Interviewer: The target is the biotin carboxyl carrier protein of acetyl-CoA carboxylase from Breznakiellaceae, possibly just one domain of it: MNEKQILTLVDKFSSSSIAELDLNDGTSHLILRKEIAFTSGVANPQAAPLVPGTAEGPVHLAIPVGKVETLSEGEKITSPIVATFYASASPDSPAFVSPGTKVKAGATLCILEAMKMMNHLEAEFDCEIIKTHASSGDLVEYGQALFTVKRL

The starting design is an 89-residue minibinder: GPPRTAFQFRYEEESGPWYIFYVNLTYGERVLPIRARARRPEGESEDELVIRVIEDLLDILEGMEEPLYREARRNLRITLEPARWKASQ

How does it sit?

Designer: Every structure and binding outcome here is computed, not measured. Two binder strands pair with the target's backbone: strand 1 along target residues 116 to 120, and strand 3 along 19 to 24. The binder's first helix lies against target Leu9, Lys12, Phe13 and Ile18. Its second reaches from target Leu23 and Asp25 to a patch around Tyr86, Ile111 and Met118.

Interviewer: Each candidate is compared with the best design so far, the parent sequence. What happens to binding with Asn24Phe, Arg30Tyr and Ile60Glu?

Designer: It is predicted to deteriorate sharply, and the pose shifts. Binder Ile60 lies against target Leu9, Lys12 and Phe13. Glutamate gains hydrogen bonds but loses Leu9, and its charge plausibly suits that greasy patch poorly. Tyr30 drops arginine's hydrogen bond to the target's Asp25 backbone, while Phe24 finds target Pro49.

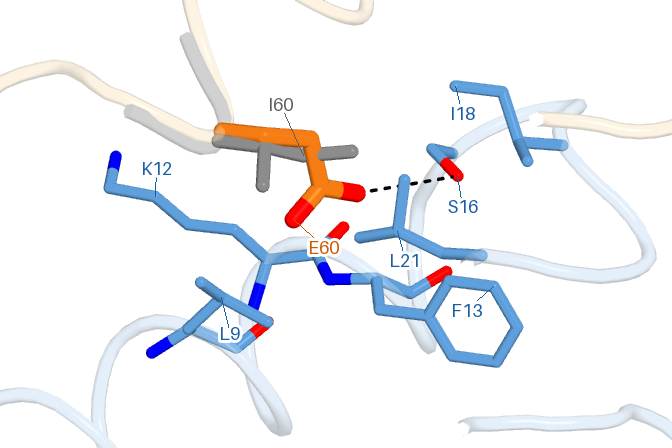
Ile60Glu near target Leu9, Lys12, Phe13 and Ser16, with the old side chain gray, the new one orange and target residues blue. Only one of the repeated predictions is pictured each time, with dashes for its possible hydrogen bonds; the text goes by what most predictions agree on, which may be fewer bonds.

Interviewer: How does a candidate with Arg10Ser, Pro33Asn and Pro41Arg compare?

Designer: It is predicted to outperform the parent sequence, and takes its place. Ser10 still touches target Met117, Asn33 keeps the backbone pairing with target Asn24 but packs less, and Arg41, in a loop, grazes target Ser17. These contacts don't explain the gain.

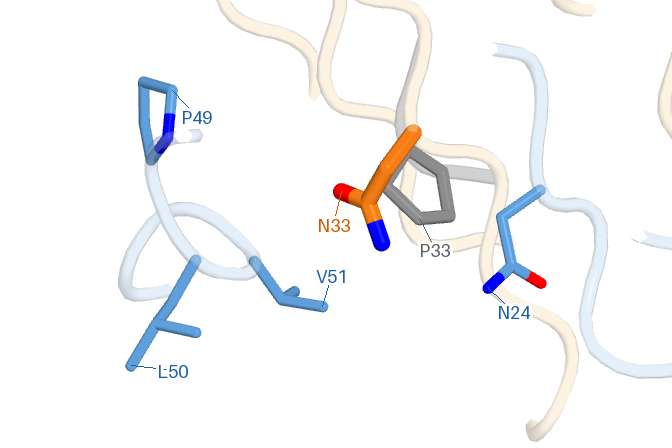
Pro33Asn beside target Asn24, Pro49, Leu50 and Val51.

Interviewer: Would Glu46Tyr, Asp56Ser and Asp59Glu be an upgrade?

Designer: No, more of a wash in the predictions. These first-helix replacements give up salt bridges to target Lys116 and Lys12 and hydrogen bonds to target Ser17, though Ser56 still touches target Ile18. Such polar links may add little because water competes for them.

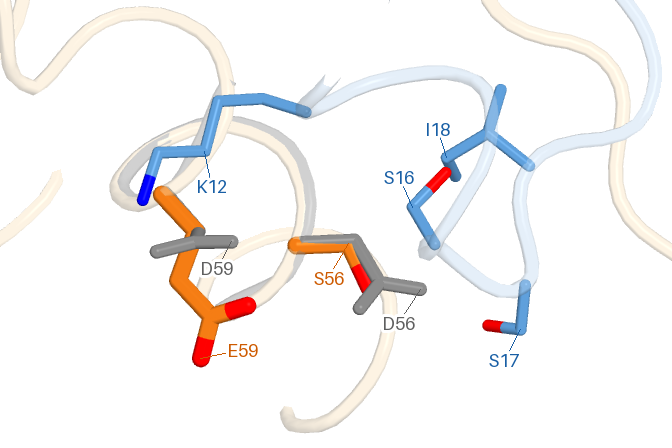
Asp56Ser and Asp59Glu with target Lys12, Ser16, Ser17 and Ile18.

Interviewer: Do Leu32Gly, Ile34Lys and Arg37Val reduce affinity?

Designer: Yes, predicted affinity decreases. All three sit in strand 3. Glycine removes leucine's packing against target Leu23, lysine brings a charge beside that same nonpolar residue, and valine keeps the backbone pairing but loses the salt bridge to target Glu20. Poorer cover for Leu23 is one plausible cause.

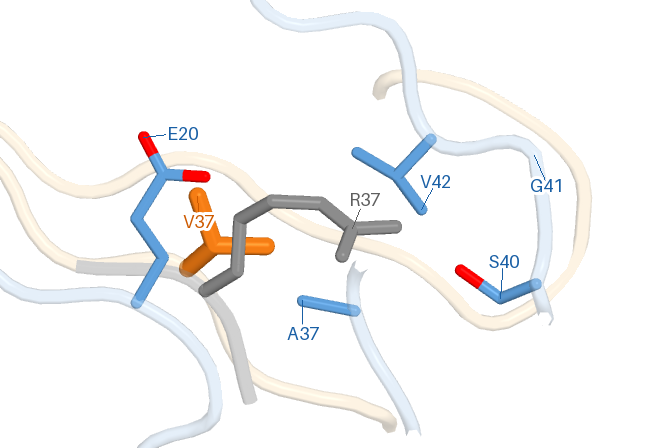
Arg37Val near target Glu20, Ala37 and Ser40.

Interviewer: What happens with Ala6Ser and Pro82Phe?

Designer: Predicted binding improves greatly, and this becomes the parent sequence. In the second helix, Pro82 touches only target Ala89, whereas phenylalanine reaches target Tyr86, Ile111, Glu113 and Met118. Ser6 merely brushes target Glu122. An aromatic ring covering a largely hydrophobic patch is the likelier explanation, and removing proline may help the helix, but neither replacement is seen alone.

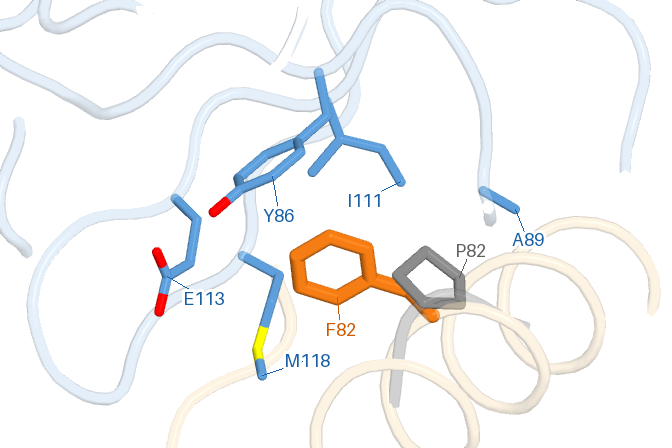
Pro82Phe among target Tyr86, Ala89, Ile111, Glu113 and Met118.

Interviewer: How do Gly16Glu, Arg41Pro and Arg52Lys measure up?

Designer: They are predicted to match the parent sequence. Neither Glu16 nor Pro41, both in loops, holds a steady target contact. Lys52 stays against target Ser17 without arginine's hydrogen bond, so that bond looks dispensable.

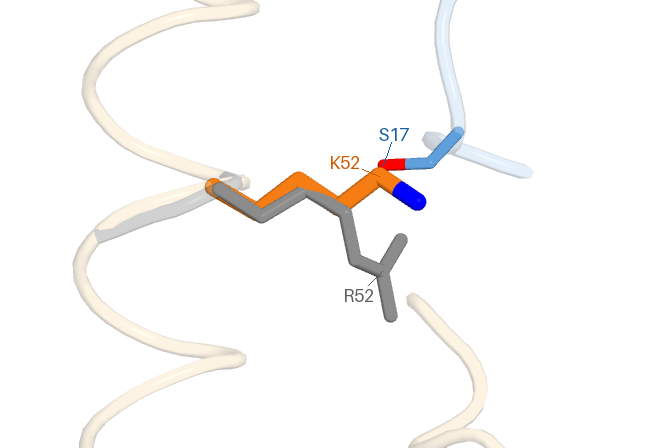
Arg52Lys beside target Ser17.

Interviewer: Suppose we swap in Phe7Tyr, Leu32His and Leu68Tyr. An upgrade?

Designer: No, the prediction is about even. Tyr7 keeps phenylalanine's backbone pairing and packing with target His120. His32 trades contact with target Leu23 for a hydrogen bond to the target's Asp25 backbone, and Tyr68 leans more fully on Asp25. So position 32 apparently needn't be leucine.

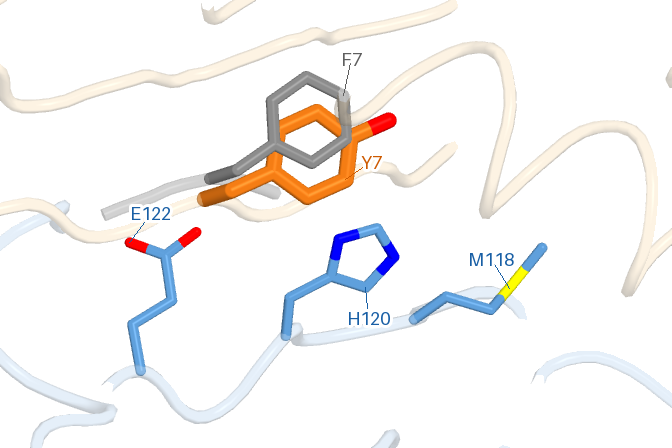
Phe7Tyr with target Met118, His120 and Glu122.

Interviewer: Is affinity reduced by Arg37Trp, Glu46Gln and Trp85Lys?

Designer: Yes, modelled affinity falls steeply. Trp37 and Gln46 lose salt bridges to target Glu20 and Lys116, though both bridges also vanish in an earlier candidate that holds level. Lys85 gains one to target Asp92 but gives up tryptophan's packing on target Tyr86. I suspect that lost aromatic contact, although the bulk of Trp37 could also matter.

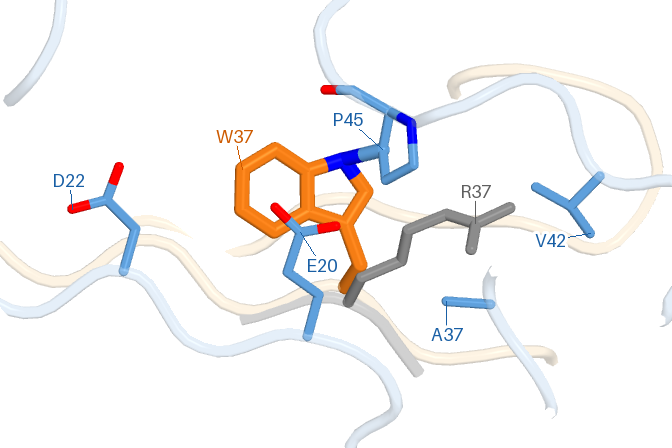
Arg37Trp near target Glu20, Asp22 and Pro45.

Interviewer: What does binding do with Phe7Met and Tyr69Gln?

Designer: It is expected to weaken. Met7 preserves the contacts with target His120, albeit without a ring. Gln69, in the second helix, still hydrogen-bonds to target Asp25 but loses tyrosine's packing on both Leu23 and Asp25. The hydrogen bond may be no substitute for that cover.

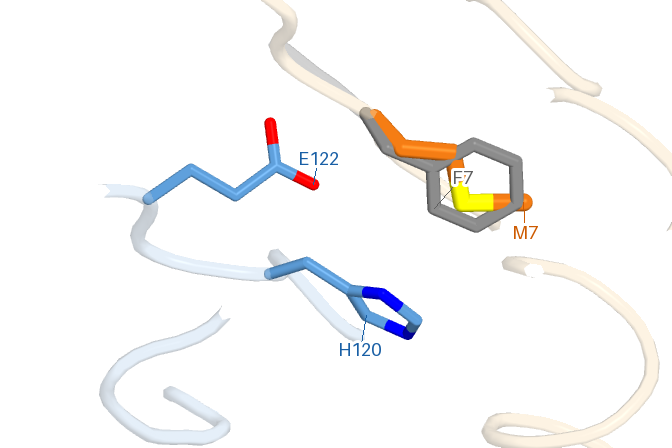
Phe7Met with target His120 and Glu122.

Interviewer: How does the candidate with Arg37Lys and Glu65Asp compare?

Designer: It comes out level in the predictions. Lys37 retains backbone pairing with target Ala19 and Glu20, loses the salt bridge and hydrogen-bonds to target Ser40. That again suggests the bridge is optional. Loop position 65 only skims target Gln5 either way.

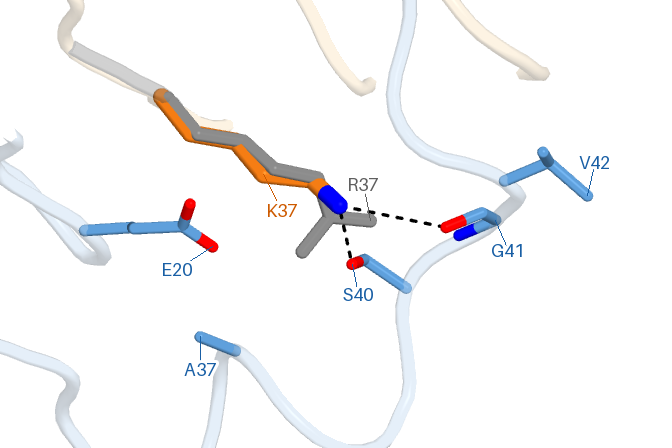
Arg37Lys near target Glu20, Ala37 and Ser40.

Interviewer: Would Asn33Pro with Arg74Asn be an upgrade?

Designer: No, a predicted wash. Proline restores packing on target Asn24 and keeps the backbone bond. In the second helix, Asn74 loses arginine's hydrogen bond to target Thr108 and salt bridge to target Glu122, with no evident net cost.

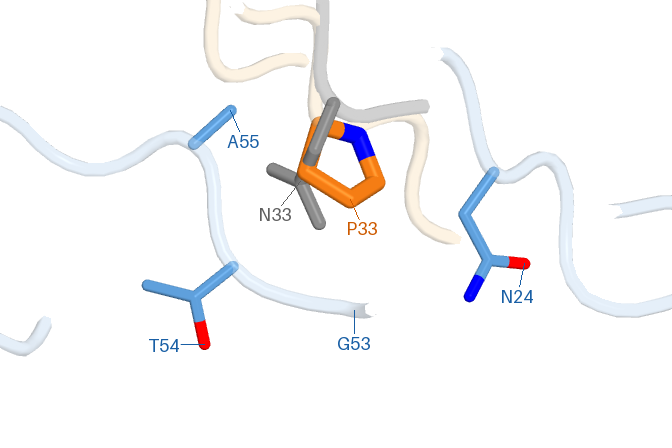
Asn33Pro beside target Asn24 and Thr54.

Interviewer: Do Arg35Gln, Glu81Arg and Lys86Asn lower affinity?

Designer: Yes, computed affinity drops a long way. Gln35 still pairs with target Asp22 but loses a hydrogen bond to the target's Gln46 backbone. Arg81 forfeits glutamate's bonds to target Ser90 and Ser93, and Asn86 loses lysine's bond to target Tyr86. These polar contacts may matter collectively, but I can't separate their shares.

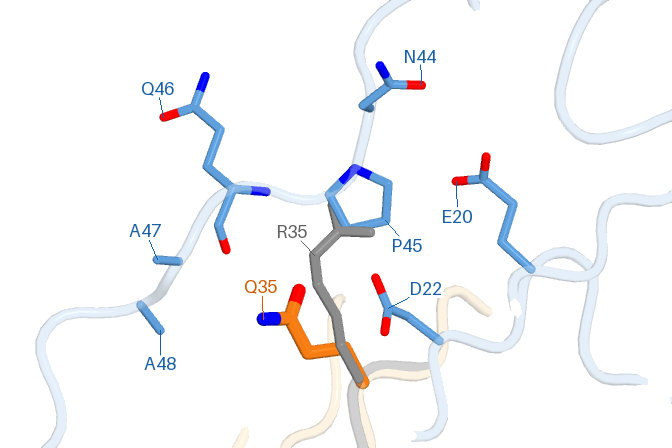
Arg35Gln near target Glu20, Asp22 and Gln46.

Interviewer: What happens with Ser10Arg, Gly16Asp and Ile20Thr?

Designer: Predicted binding stays level. Arg10 touches target Met117, as serine does, and adds a hydrogen bond to the target's Val51 backbone without apparent benefit. Binder positions 16 and 20 have no lasting target contact before or after.

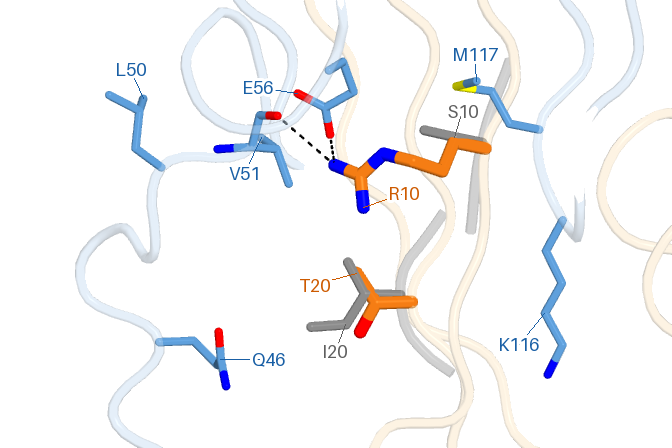
Ser10Arg and Ile20Thr with target Gln46, Val51 and Met117.

Interviewer: How do Ser15Gln, Arg52Glu and Asp59Glu fare against the parent sequence?

Designer: They are expected to match it. Gln15 loses a faint touch on target Val42, and Glu59 keeps the salt bridge to target Lys12. Glu52 rests on target Ser17 without the hydrogen bond, so even reversing the charge there seems tolerated.

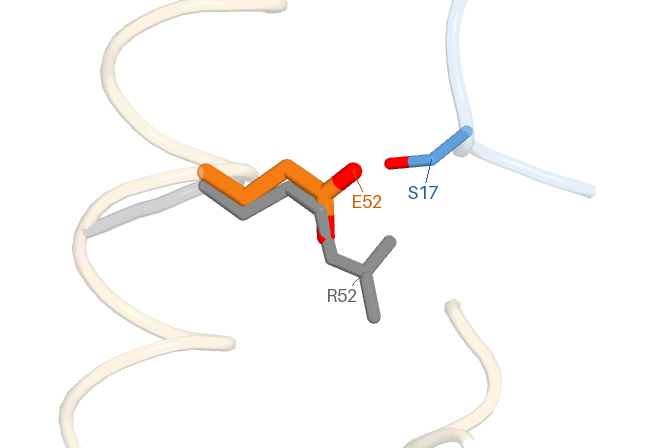
Arg52Glu beside target Ser17.

Interviewer: Is swapping in Gln8Glu and Glu81His an upgrade?

Designer: No, a predicted downgrade. Glu8 still lies against target Met117 and Asn119 but loses the hydrogen bond to Asn119. His81 keeps the bonds to target Ser90 and Ser93, with less packing on Ser90. Adding a charge at position 8 or removing one at 81 could be responsible.

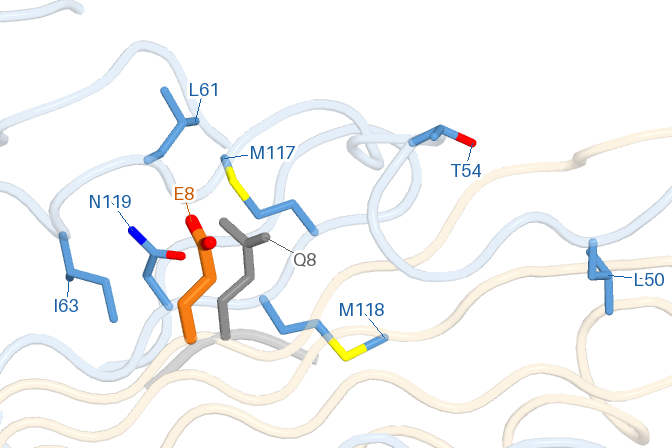
Gln8Glu with target Met117, Met118 and Asn119.

Interviewer: Do Asn33Thr, Arg41Pro and Arg52Lys reduce affinity?

Designer: No, predicted affinity is steady. Thr33 pairs with target Asn24 just as asparagine and proline do, which fits a contact made by the backbone. Pro41 and Lys52 again shed a light touch and a hydrogen bond at target Ser17.

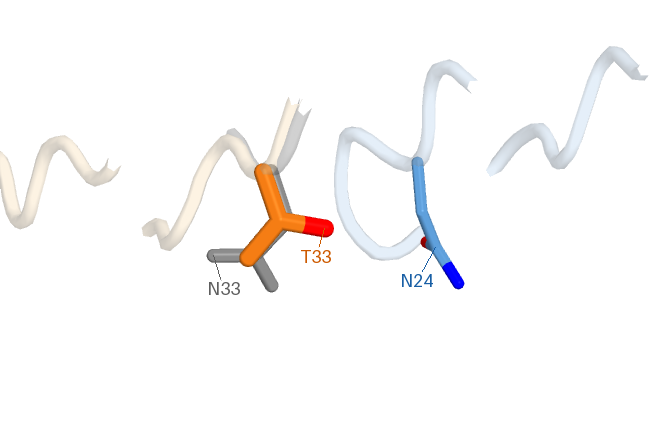
Asn33Thr beside target Asn24.

Interviewer: What happens to binding with Gln8Leu and Trp18Phe?

Designer: It is predicted to hold level. Phe18, in strand 2, has less contact with target Ala19 than tryptophan does. Leu8 keeps the packing on target Met117 and Asn119 without the hydrogen bond, so losing that bond alone is unlikely to explain the result with Gln8Glu and Glu81His.

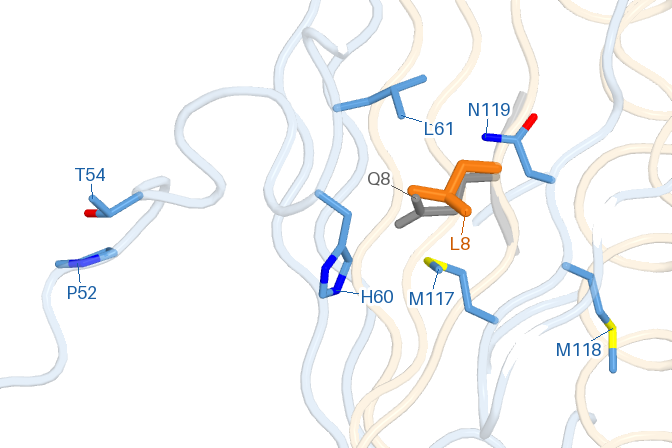
Gln8Leu with target Met117, Met118 and Asn119.

Interviewer: Which design is best overall?

Designer: The one carrying Ala6Ser, Arg10Ser, Pro33Asn, Pro41Arg and Pro82Phe. It is predicted to bind far better than the start, with a confidently modelled interface: GPPRTSFQFSYEEESGPWYIFYVNLTYGERVLNIRARARRREGESEDELVIRVIEDLLDILEGMEEPLYREARRNLRITLEFARWKASQ

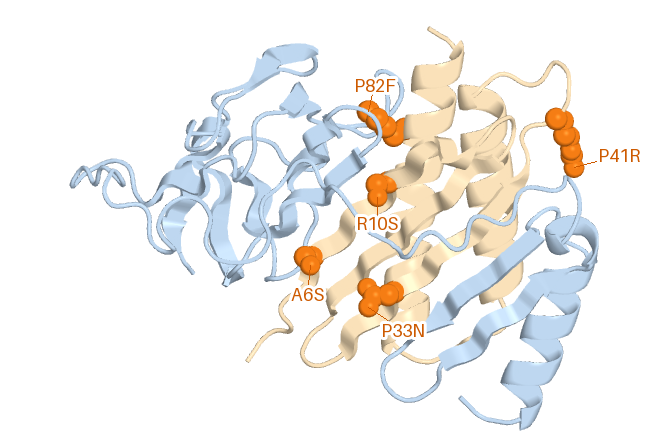
The whole final complex, with the target pale blue, the binder pale orange and side chains that differ from the start as orange spheres.

Interviewer: What does this target want from a binder?

Designer: The predictions favor backbone pairing on both fronts, through binder positions 7, 9 and 11, and 33, 35 and 37, backed by hydrophobic packing. That means aromatics at 82 and 85 around target Tyr86, isoleucine at 60 against target Leu9 and Phe13, and isoleucine at 34 and tyrosine at 69 over target Leu23. They also favor keeping the hydrogen-bonding set of Arg35, Glu81 and Lys86, an aromatic at 7, an uncharged residue at 8, and arginine or lysine at 37. Binder positions 10, 16, 33, 41 and 52 look permissive, and several salt bridges appear expendable.

Avoid charges at 34, 60 and 85, glycine at 32, and trading a packed ring for a polar side chain. Since replacements always come in groups, each single-position preference remains an inference.